Mutating an antibody Fv against a Bacteroidota DUF59 protein

Target, a DUF59-containing protein from Bacteroidota: MTFFKKKYIYIYEIISVLKSIHDPEISVDIYELGFIYDIRISNNFFIKIIMTLTTPNCPVAEILPLKVKNKIFNIKNVQNVEIILTFYPNWTSDMISIVYKKFGF

Starting antibody Fv: VH: QVQLVQSGAEVKKPGASVKVSCKASGYTFNNYVIHWVRQAPGQGLEWMGRIFPAISHIKYAPRLQDRVTMTRDTSTSTVYMELSSLRSEDTAVYYCARLYYDGSNYWGQGTTVTVSS VL: DVVMTQSPLSLPVTLGQPASISCKSSQSLDGYGYGNLLNWFQQRPGQSPRRLIYFASNRDSGVPDRFSGSGSGTDFTLKISRVEAEDVGVYYCMQTLQNPYTFGQGTRLEIK

A model of the two together, with the target as the first chain:
Amino acid sequence: MTFFKKKYIYIYEIISVLKSIHDPEISVDIYELGFIYDIRISNNFFIKIIMTLTTPNCPVAEILPLKVKNKIFNIKNVQNVEIILTFYPNWTSDMISIVYKKFGF
Amino acid sequence: QVQLVQSGAEVKKPGASVKVSCKASGYTFNNYVIHWVRQAPGQGLEWMGRIFPAISHIKYAPRLQDRVTMTRDTSTSTVYMELSSLRSEDTAVYYCARLYYDGSNYWGQGTTVTVSS
Amino acid sequence: DVVMTQSPLSLPVTLGQPASISCKSSQSLDGYGYGNLLNWFQQRPGQSPRRLIYFASNRDSGVPDRFSGSGSGTDFTLKISRVEAEDVGVYYCMQTLQNPYTFGQGTRLEIK
């Protein structure tokens, strides 16, 4: 299995996990909502998730990133997970329309 | 200043339908869920459902799901709640609300719907 | 459906005294690590409801600090440290963990 094919399989598994996690107010999964700005996988299977929320000033900002980290870390062979919460750019509903273009899923 | 302004009072006969509007202003309409809550005379609050306008994602209370339809018009920043096959028990004040876990909460003024024979 | 049970249903209070309202749910409201999905609402006579508290203990914007929420799991409490005349109305708890979202029966707060 080539390096690129192996990364593709991991990205698919990461997205499946992200689709299982719902925003507690909107009740839509965080991948469909466009909360995931980037997914980076190193050769060592260190995973970096760059994500956002609809607003920085809510209790969800403290809890949702930890939930994402814990669920991604449970994927087989994952060595480390880093979650970067950012509001630059701020989330808008336009983010929803780009979710399927970024990762091919 | 966030505002939710609802349509006026309605008097209906049993078996008819009613469509209540809730026009939003002062914020980005698509970014926030709108709830519908009703209150029968002298009674408590009943949640009917909610809509996320960005993708028209809706949850209906199961007891009402066969008779309620929630829609939105993004060009007018308006959500609608339509209740069909009206019964006398549907006599209530109907509220729309924008609630969010950032400490914001905004309510429409309420729409009285009276169902009488 | 998650049943929300409030007590008392009627609460006469002397101005300046504390008030306490209990809300019990038929099942845990722990929101899968998000906190307890329990809200408190106030409805003054002739007005629309407003939310006072979300996630069991967070005050909404503009809610006076004399209002506080506490509790977890199935048992929740709304407290008013010193009741003012403007606090007259009906108070509701509401869960948002499961569809349908459900309210308690309401507690009518009145000044003696």

Every structure and binding outcome here was computed rather than measured. Antibody residues are marked HC (heavy chain) or LC (light chain), unmarked residues belong to the target, and numbering is sequential along each chain.

The site centred on a target loop running from His22 to Val28. HC Tyr100 and HC Tyr101 met Glu25, while HC Val33, HC Arg50 and HC Phe52 gathered around Ile26. To one side, HC Asn31 reached Trp91 and Ser93. The light chain covered a helical stretch from Pro59 to Lys67. This design served as the first lead.

1. Against the target, the HC Tyr101→Ile mutant was predicted to perform worse than the current lead. The CDR-H3 tyrosine had rested against Pro24 and Glu25, and its backbone had hydrogen-bonded to Glu25. The mutant could not be placed reliably, so it was only an inference that a branched side chain substituted poorly for the flat ring.

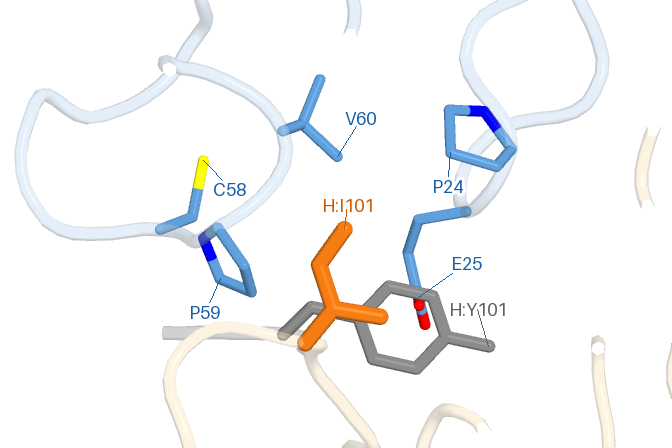
HC Tyr101→Ile near Pro24, Glu25 and Pro59, with the old side chain gray, the new one orange and target residues blue. Only one of the repeated predictions is pictured each time, with dashes for its possible hydrogen bonds; the description keeps to bonds found in a majority of the models.

2. Taken together, LC Leu37→Phe and LC Asn58→Tyr were predicted to tighten binding. The leucine had made no steady contact, whereas phenylalanine reached Pro24. The asparagine had only grazed Pro59, whereas tyrosine packed against it, although LC Phe55 lost Val60. Aromatic faces suit proline rings, but neither mutation could be credited alone. This mutant became the current lead.

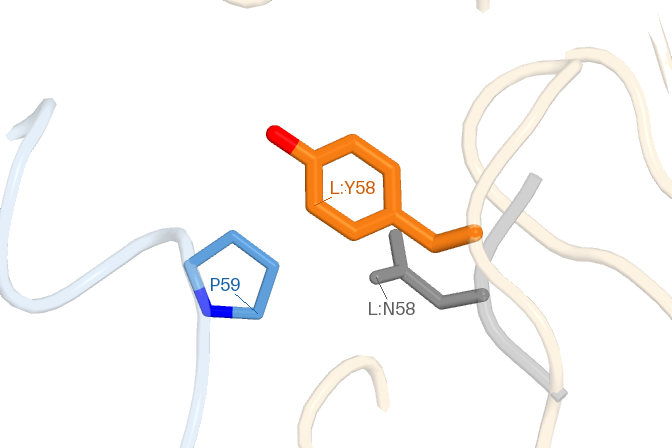
LC Asn58→Tyr beside Pro59.

3. For HC Asn31→Thr with HC Val33→Thr, the predicted outcome was a loss of affinity. HC Thr31 gave up the packing on Trp91 and merely brushed Thr54. HC Thr33 kept Ile26 and added a hydrogen bond to Glu25. Losing the tryptophan contact or putting a hydroxyl beside hydrophobic Ile26 may have outweighed that bond.

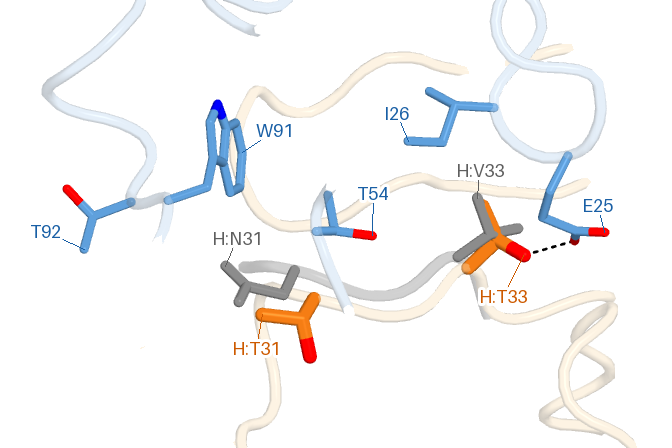
HC Asn31→Thr and HC Val33→Thr with Glu25, Ile26, Thr54 and Trp91.

4. Relative to the current lead, LC Tyr34→Ser was expected to bind about the same. The CDR-L1 tyrosine had hydrogen-bonded to the His22 backbone and lain against Pro24, Ile63, Leu64 and Lys67, while serine scarcely reached Ile63. Other antibody contacts with Ser27, Pro24 and Lys67 also disappeared. The contacts did not explain this tolerance, and the lead kept its tyrosine.

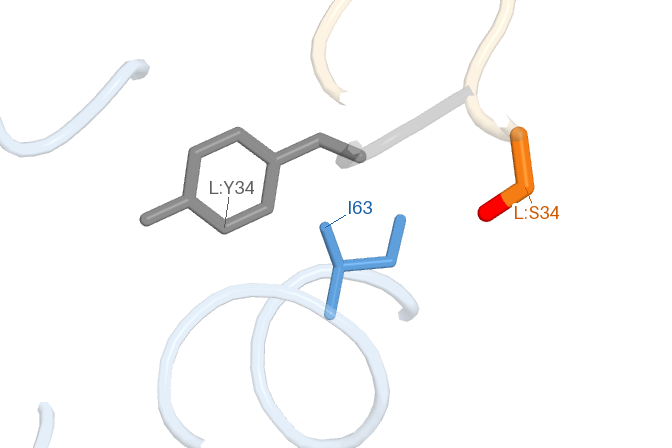
LC Tyr34→Ser near Ile63, with the old binder laid onto the new pose.

5. HC Asn31→Val with HC Val33→Tyr was flagged for a large predicted loss of affinity. The original residues had touched Trp91 and Ile26, respectively, and the mutant gave no dependable pose. Tyrosine may have crowded the space beside Ile26, but the two effects could not be separated.

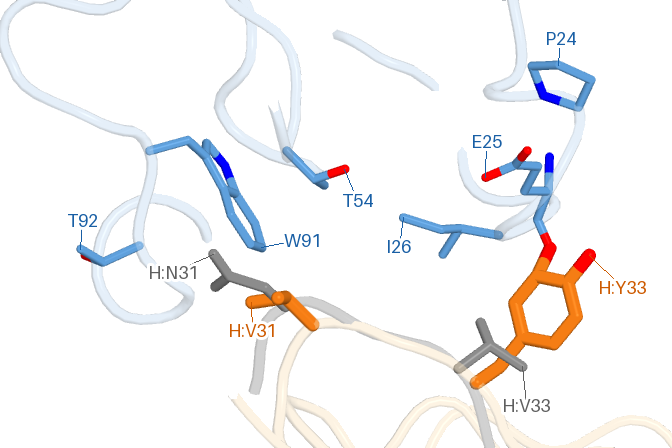
HC Val33→Tyr and HC Asn31→Val with Glu25, Ile26 and Trp91.

6. The HC Asn31→Tyr mutant performed worse than the current lead in the prediction. Tyrosine retained the Trp91 contact, hydrogen-bonded to that residue's backbone and extended to Thr92. These additions left the decline unexplained, a reminder that more contacts need not make a better design.

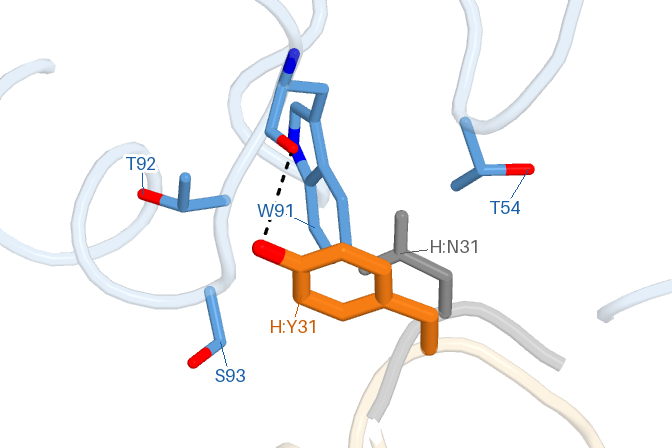
HC Asn31→Tyr beside Trp91, Thr92 and Ser93.

7. Taken alone, LC Tyr58→Arg was modelled as binding about as tightly as the current lead. Arginine still lay against Pro59, and HC Tyr32 picked up Thr55. Its long chain and flat tip could plausibly cover the proline much as a ring did. The mutation was not carried forward.

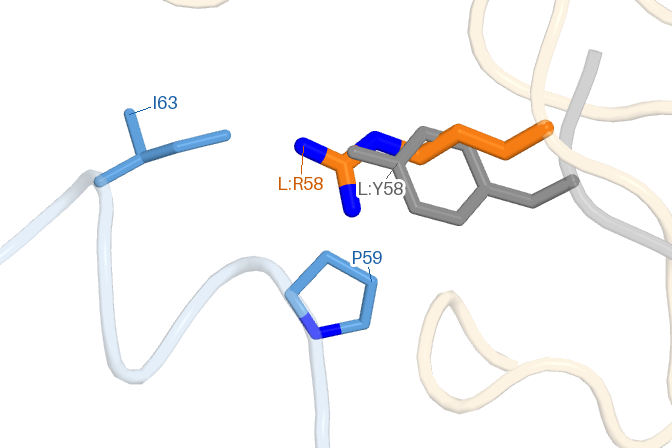
LC Tyr58→Arg with Pro59 and Ile63.

8. For HC Tyr32→Thr with HC Asp102→Thr, the computed outcome was lower affinity. HC position 32 had no steady contact before or after. In CDR-H3, the aspartate had skimmed Glu25, Thr55, Asn57 and Cys58, and threonine settled against the last three. Closer packing perhaps failed to repay the loss of the charge or of indirect support from the tyrosine.

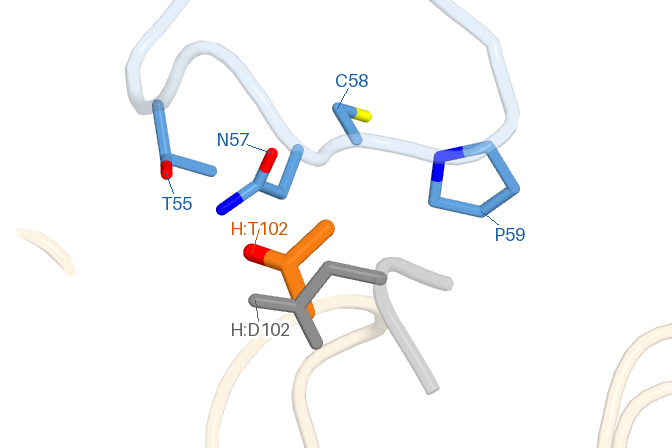
HC Asp102→Thr near Thr55, Asn57 and Cys58.

9. Compared with the current lead, HC Phe52→Tyr was predicted to bind worse. Both rings sat in CDR-H2 against Ile26 and Leu33. The only chemical difference was a hydroxyl, which may have been costly to remove from water and place on this hydrophobic patch.

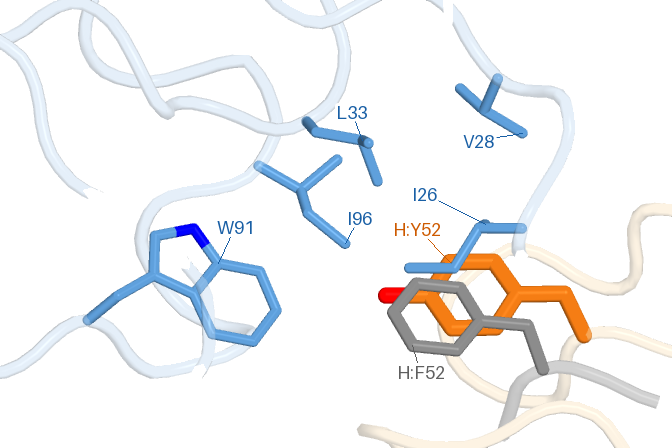
HC Phe52→Tyr among Ile26, Val28, Leu33 and Ile96.

10. HC Asn31→Met drew a prediction of affinity loss. Methionine kept Trp91 and added packing on Thr54. Together with the tyrosine result, this suggested that the CDR-H1 position disfavored bulky, largely nonpolar side chains, even when they touched more of the target.

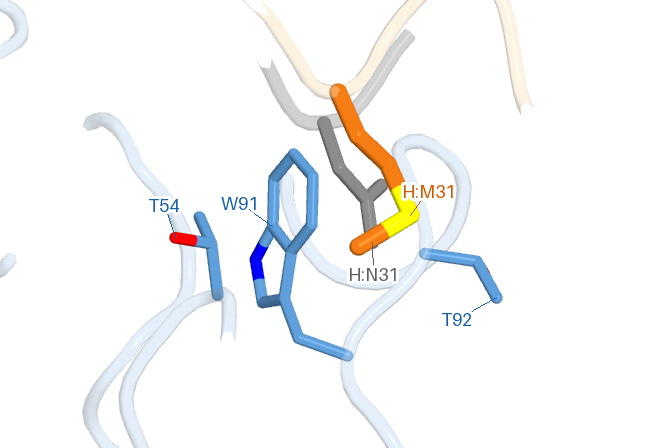
HC Asn31→Met with Thr54, Trp91 and Thr92.

11. Against the target, HC Asp102→Leu was computed to perform far worse than the current lead. Leucine replaced the aspartate's glancing contacts with packing on Asn57 and Cys58, while LC Tyr58 lost Pro59. A larger, greasy side chain may have suited this polar loop poorly and disturbed the neighboring light-chain contact.

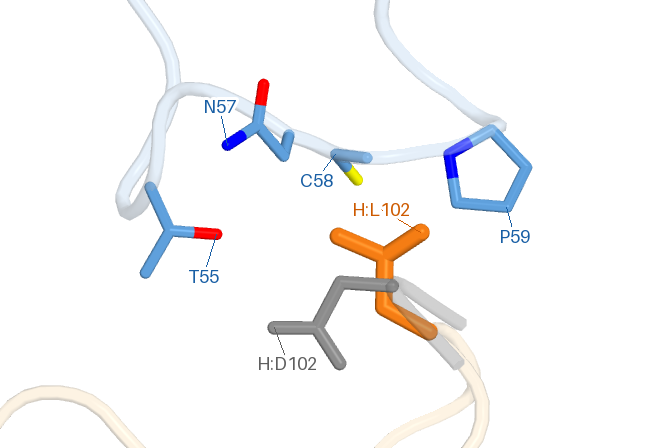
HC Asp102→Leu near Asn57, Cys58 and Pro59.

12. On its own, HC Phe52→Leu was expected to bind far less tightly than the current lead. Phenylalanine had spanned Ile26 and Leu33, and no trustworthy pose emerged with leucine. Hydrophobicity alone seemed insufficient, perhaps because the patch needed the ring's reach and breadth.

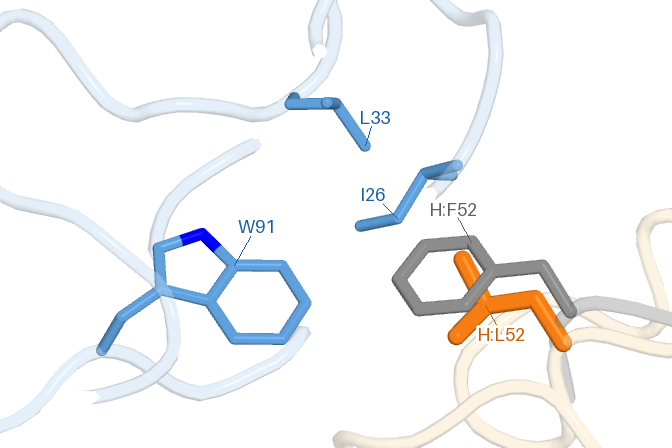
HC Phe52→Leu with Ile26, Leu33 and Trp91.

13. For HC Asn31→Glu with LC Tyr32→Asp, the predicted outcome was a gain of affinity. Glutamate extended the packing from Trp91 to Thr92 and Ser93 and hydrogen-bonded to the Ser93 backbone. LC Asp32 kept a backbone hydrogen bond to Lys67 and brought a complementary charge near it. Meanwhile, LC Tyr34 gained Val60 but lost its His22 bond, and HC Tyr101 lost Pro24. Either mutation could have driven the gain, and both entered the current lead.

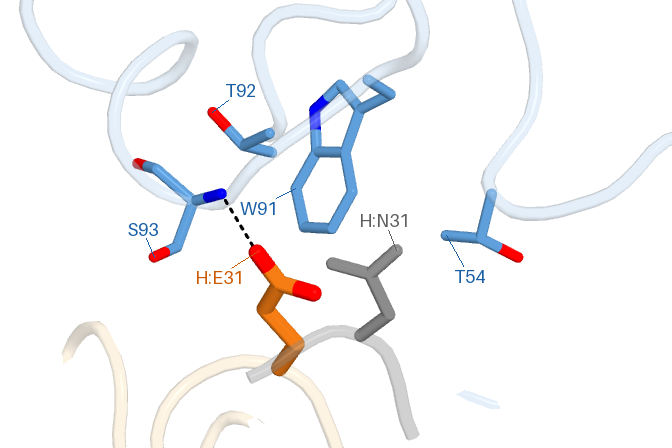
HC Asn31→Glu beside Trp91, Thr92 and Ser93.

14. Relative to the current lead, LC Gly33→Trp with LC Phe55→Trp was predicted to bind about the same. Where glycine had grazed Ile63, tryptophan covered Ile63, Leu66, Lys67 and Asn70. LC Trp55 kept Pro59 and added Pro24, Val60 and Ile63, and HC Tyr101 regained Pro24. However, LC Asp32 lost its backbone bond to Lys67, and LC Tyr34 lost Val60 and Leu64. Gains and losses may have cancelled, and neither mutation was kept.

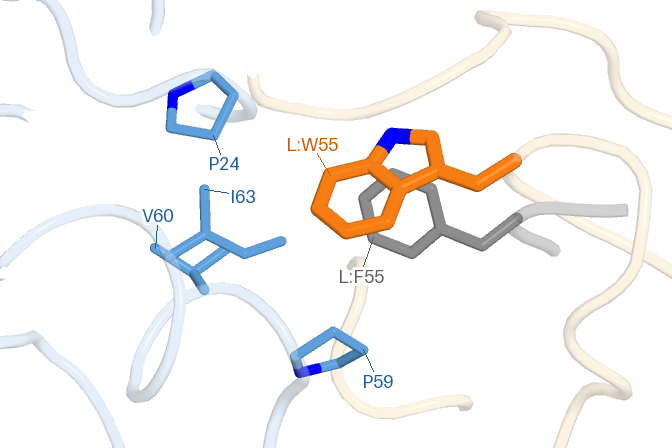
LC Phe55→Trp with Pro24, Pro59, Val60 and Ile63.

15. HC Tyr100→Ser was flagged for a predicted affinity gain. Tyrosine had leaned on Glu25 and hydrogen-bonded to Thr54, whereas serine bonded directly to Glu25. A small hydrogen-bond donor probably suited the carboxylate better than a ring did. HC Tyr101 also recovered Pro24, and LC Tyr34 exchanged Val60 for its earlier His22 bond. This mutant became the current lead.

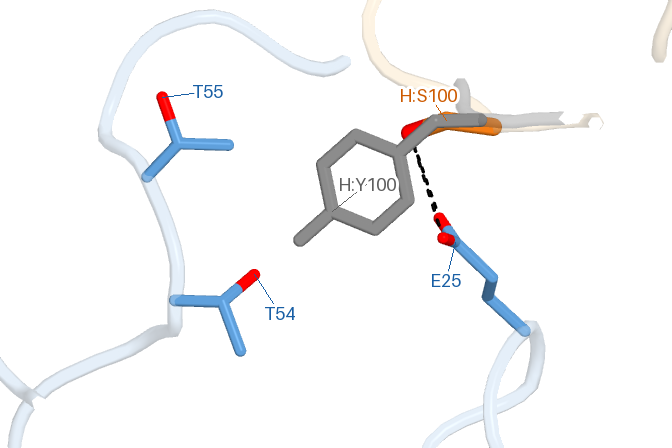
HC Tyr100→Ser near Glu25, Thr54 and Thr55.

16. The HC Phe52→Met mutant was predicted to perform far worse than the current lead. Methionine held Ile26 but no longer touched Leu33. A flexible chain apparently could not bridge the two as the rigid ring had.

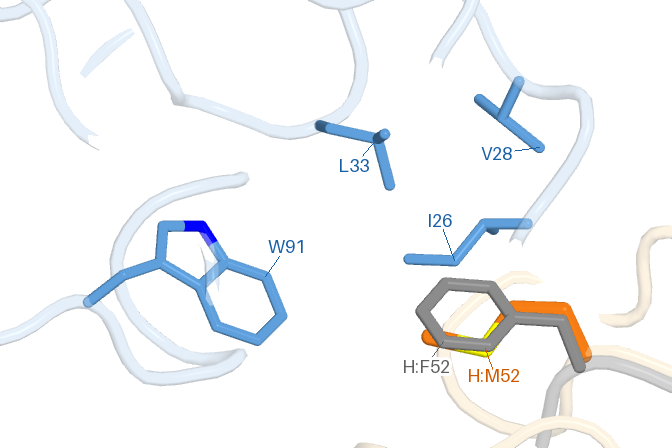
HC Phe52→Met with Ile26, Val28 and Leu33.

17. By itself, LC Gly33→Ser was expected to bind about as tightly as the current lead. Glycine had brushed Ile63, and serine made only faint contact with Ile63 and Lys67. A small change at this apparently peripheral position had little to act on, and the lead kept glycine.

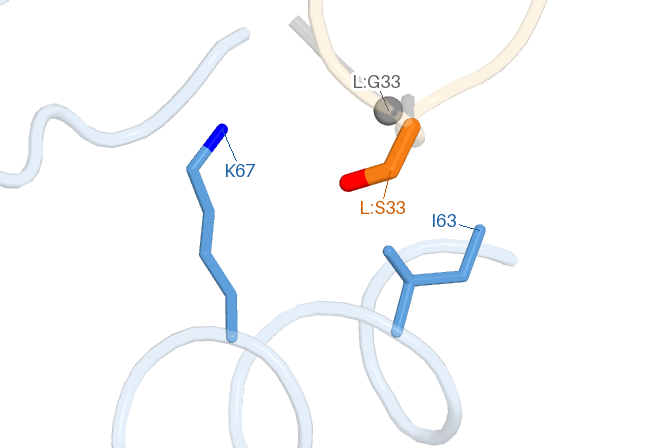
LC Gly33→Ser beside Ile63 and Lys67.

18. For HC His57→Asp with HC Leu99→Phe, the modelled outcome was a loss of affinity. Histidine had rested on Ser27 and Val28, but aspartate retained only Val28. HC position 99 hardly touched Glu25 with either side chain. LC Phe55 gained Pro24, but HC Glu31 lost Thr92, HC Lys59 its hydrogen bond to Ser27, and LC Asp32 a salt bridge it had formed with Lys67. These scattered losses suggested a shifted interface, which either mutation could have caused.

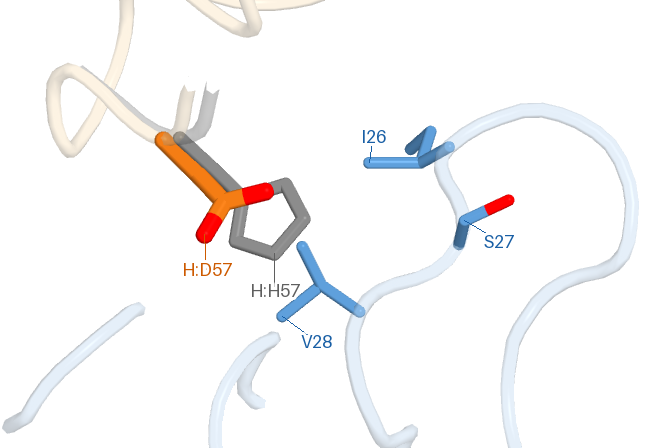
HC His57→Asp with Ile26, Ser27 and Val28.

The best design overall was mutant 15, which carried HC Asn31→Glu, HC Tyr100→Ser, LC Tyr32→Asp, LC Leu37→Phe and LC Asn58→Tyr. It was predicted to bind far better than the start, with a confidently modelled interface.

Final sequence: VH: QVQLVQSGAEVKKPGASVKVSCKASGYTFNEYVIHWVRQAPGQGLEWMGRIFPAISHIKYAPRLQDRVTMTRDTSTSTVYMELSSLRSEDTAVYYCARLSYDGSNYWGQGTTVTVSS VL: DVVMTQSPLSLPVTLGQPASISCKSSQSLDGDGYGNFLNWFQQRPGQSPRRLIYFASYRDSGVPDRFSGSGSGTDFTLKISRVEAEDVGVYYCMQTLQNPYTFGQGTRLEIK

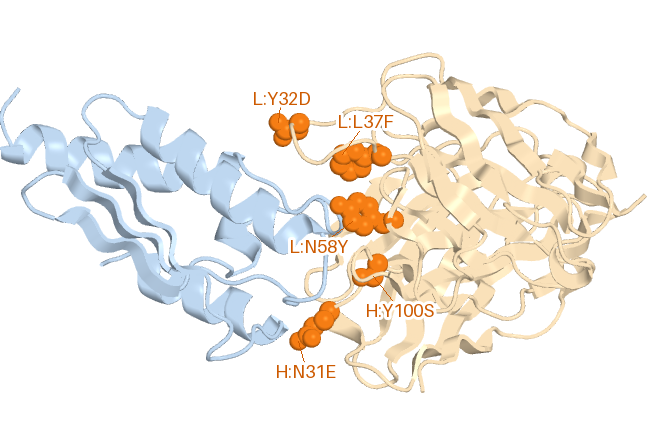
The final complex, with the target pale blue, the antibody pale orange and side chains that differ from the start as orange spheres.

On the target's central loop, the predictions favored phenylalanine at HC position 52, spanning Ile26 and Leu33, with compact HC Val33 alongside. Glu25 was best served by a small donor, HC Ser100, next to the ring of HC Tyr101. HC Arg50 and HC Lys59 supplied hydrogen bonds and HC Ile55 covered Val28 and Ile96, though none of these three was varied.

Around that core, the predictions favored broad side chains over the prolines, with LC Phe37 on Pro24 and tyrosine or arginine at LC position 58 on Pro59. They also favored acidic residues, with HC Glu31 by the Ser93 backbone and LC Asp32 by Lys67, although both the aromatic and the acidic gains came from paired mutations. They disfavored tyrosine, leucine or methionine at HC position 52, bulky nonpolar residues at HC position 31, and leucine in place of HC Asp102. Extra bulk against the helix around Ile63 brought no predicted benefit, so matching the local chemistry appeared to matter more than adding contacts.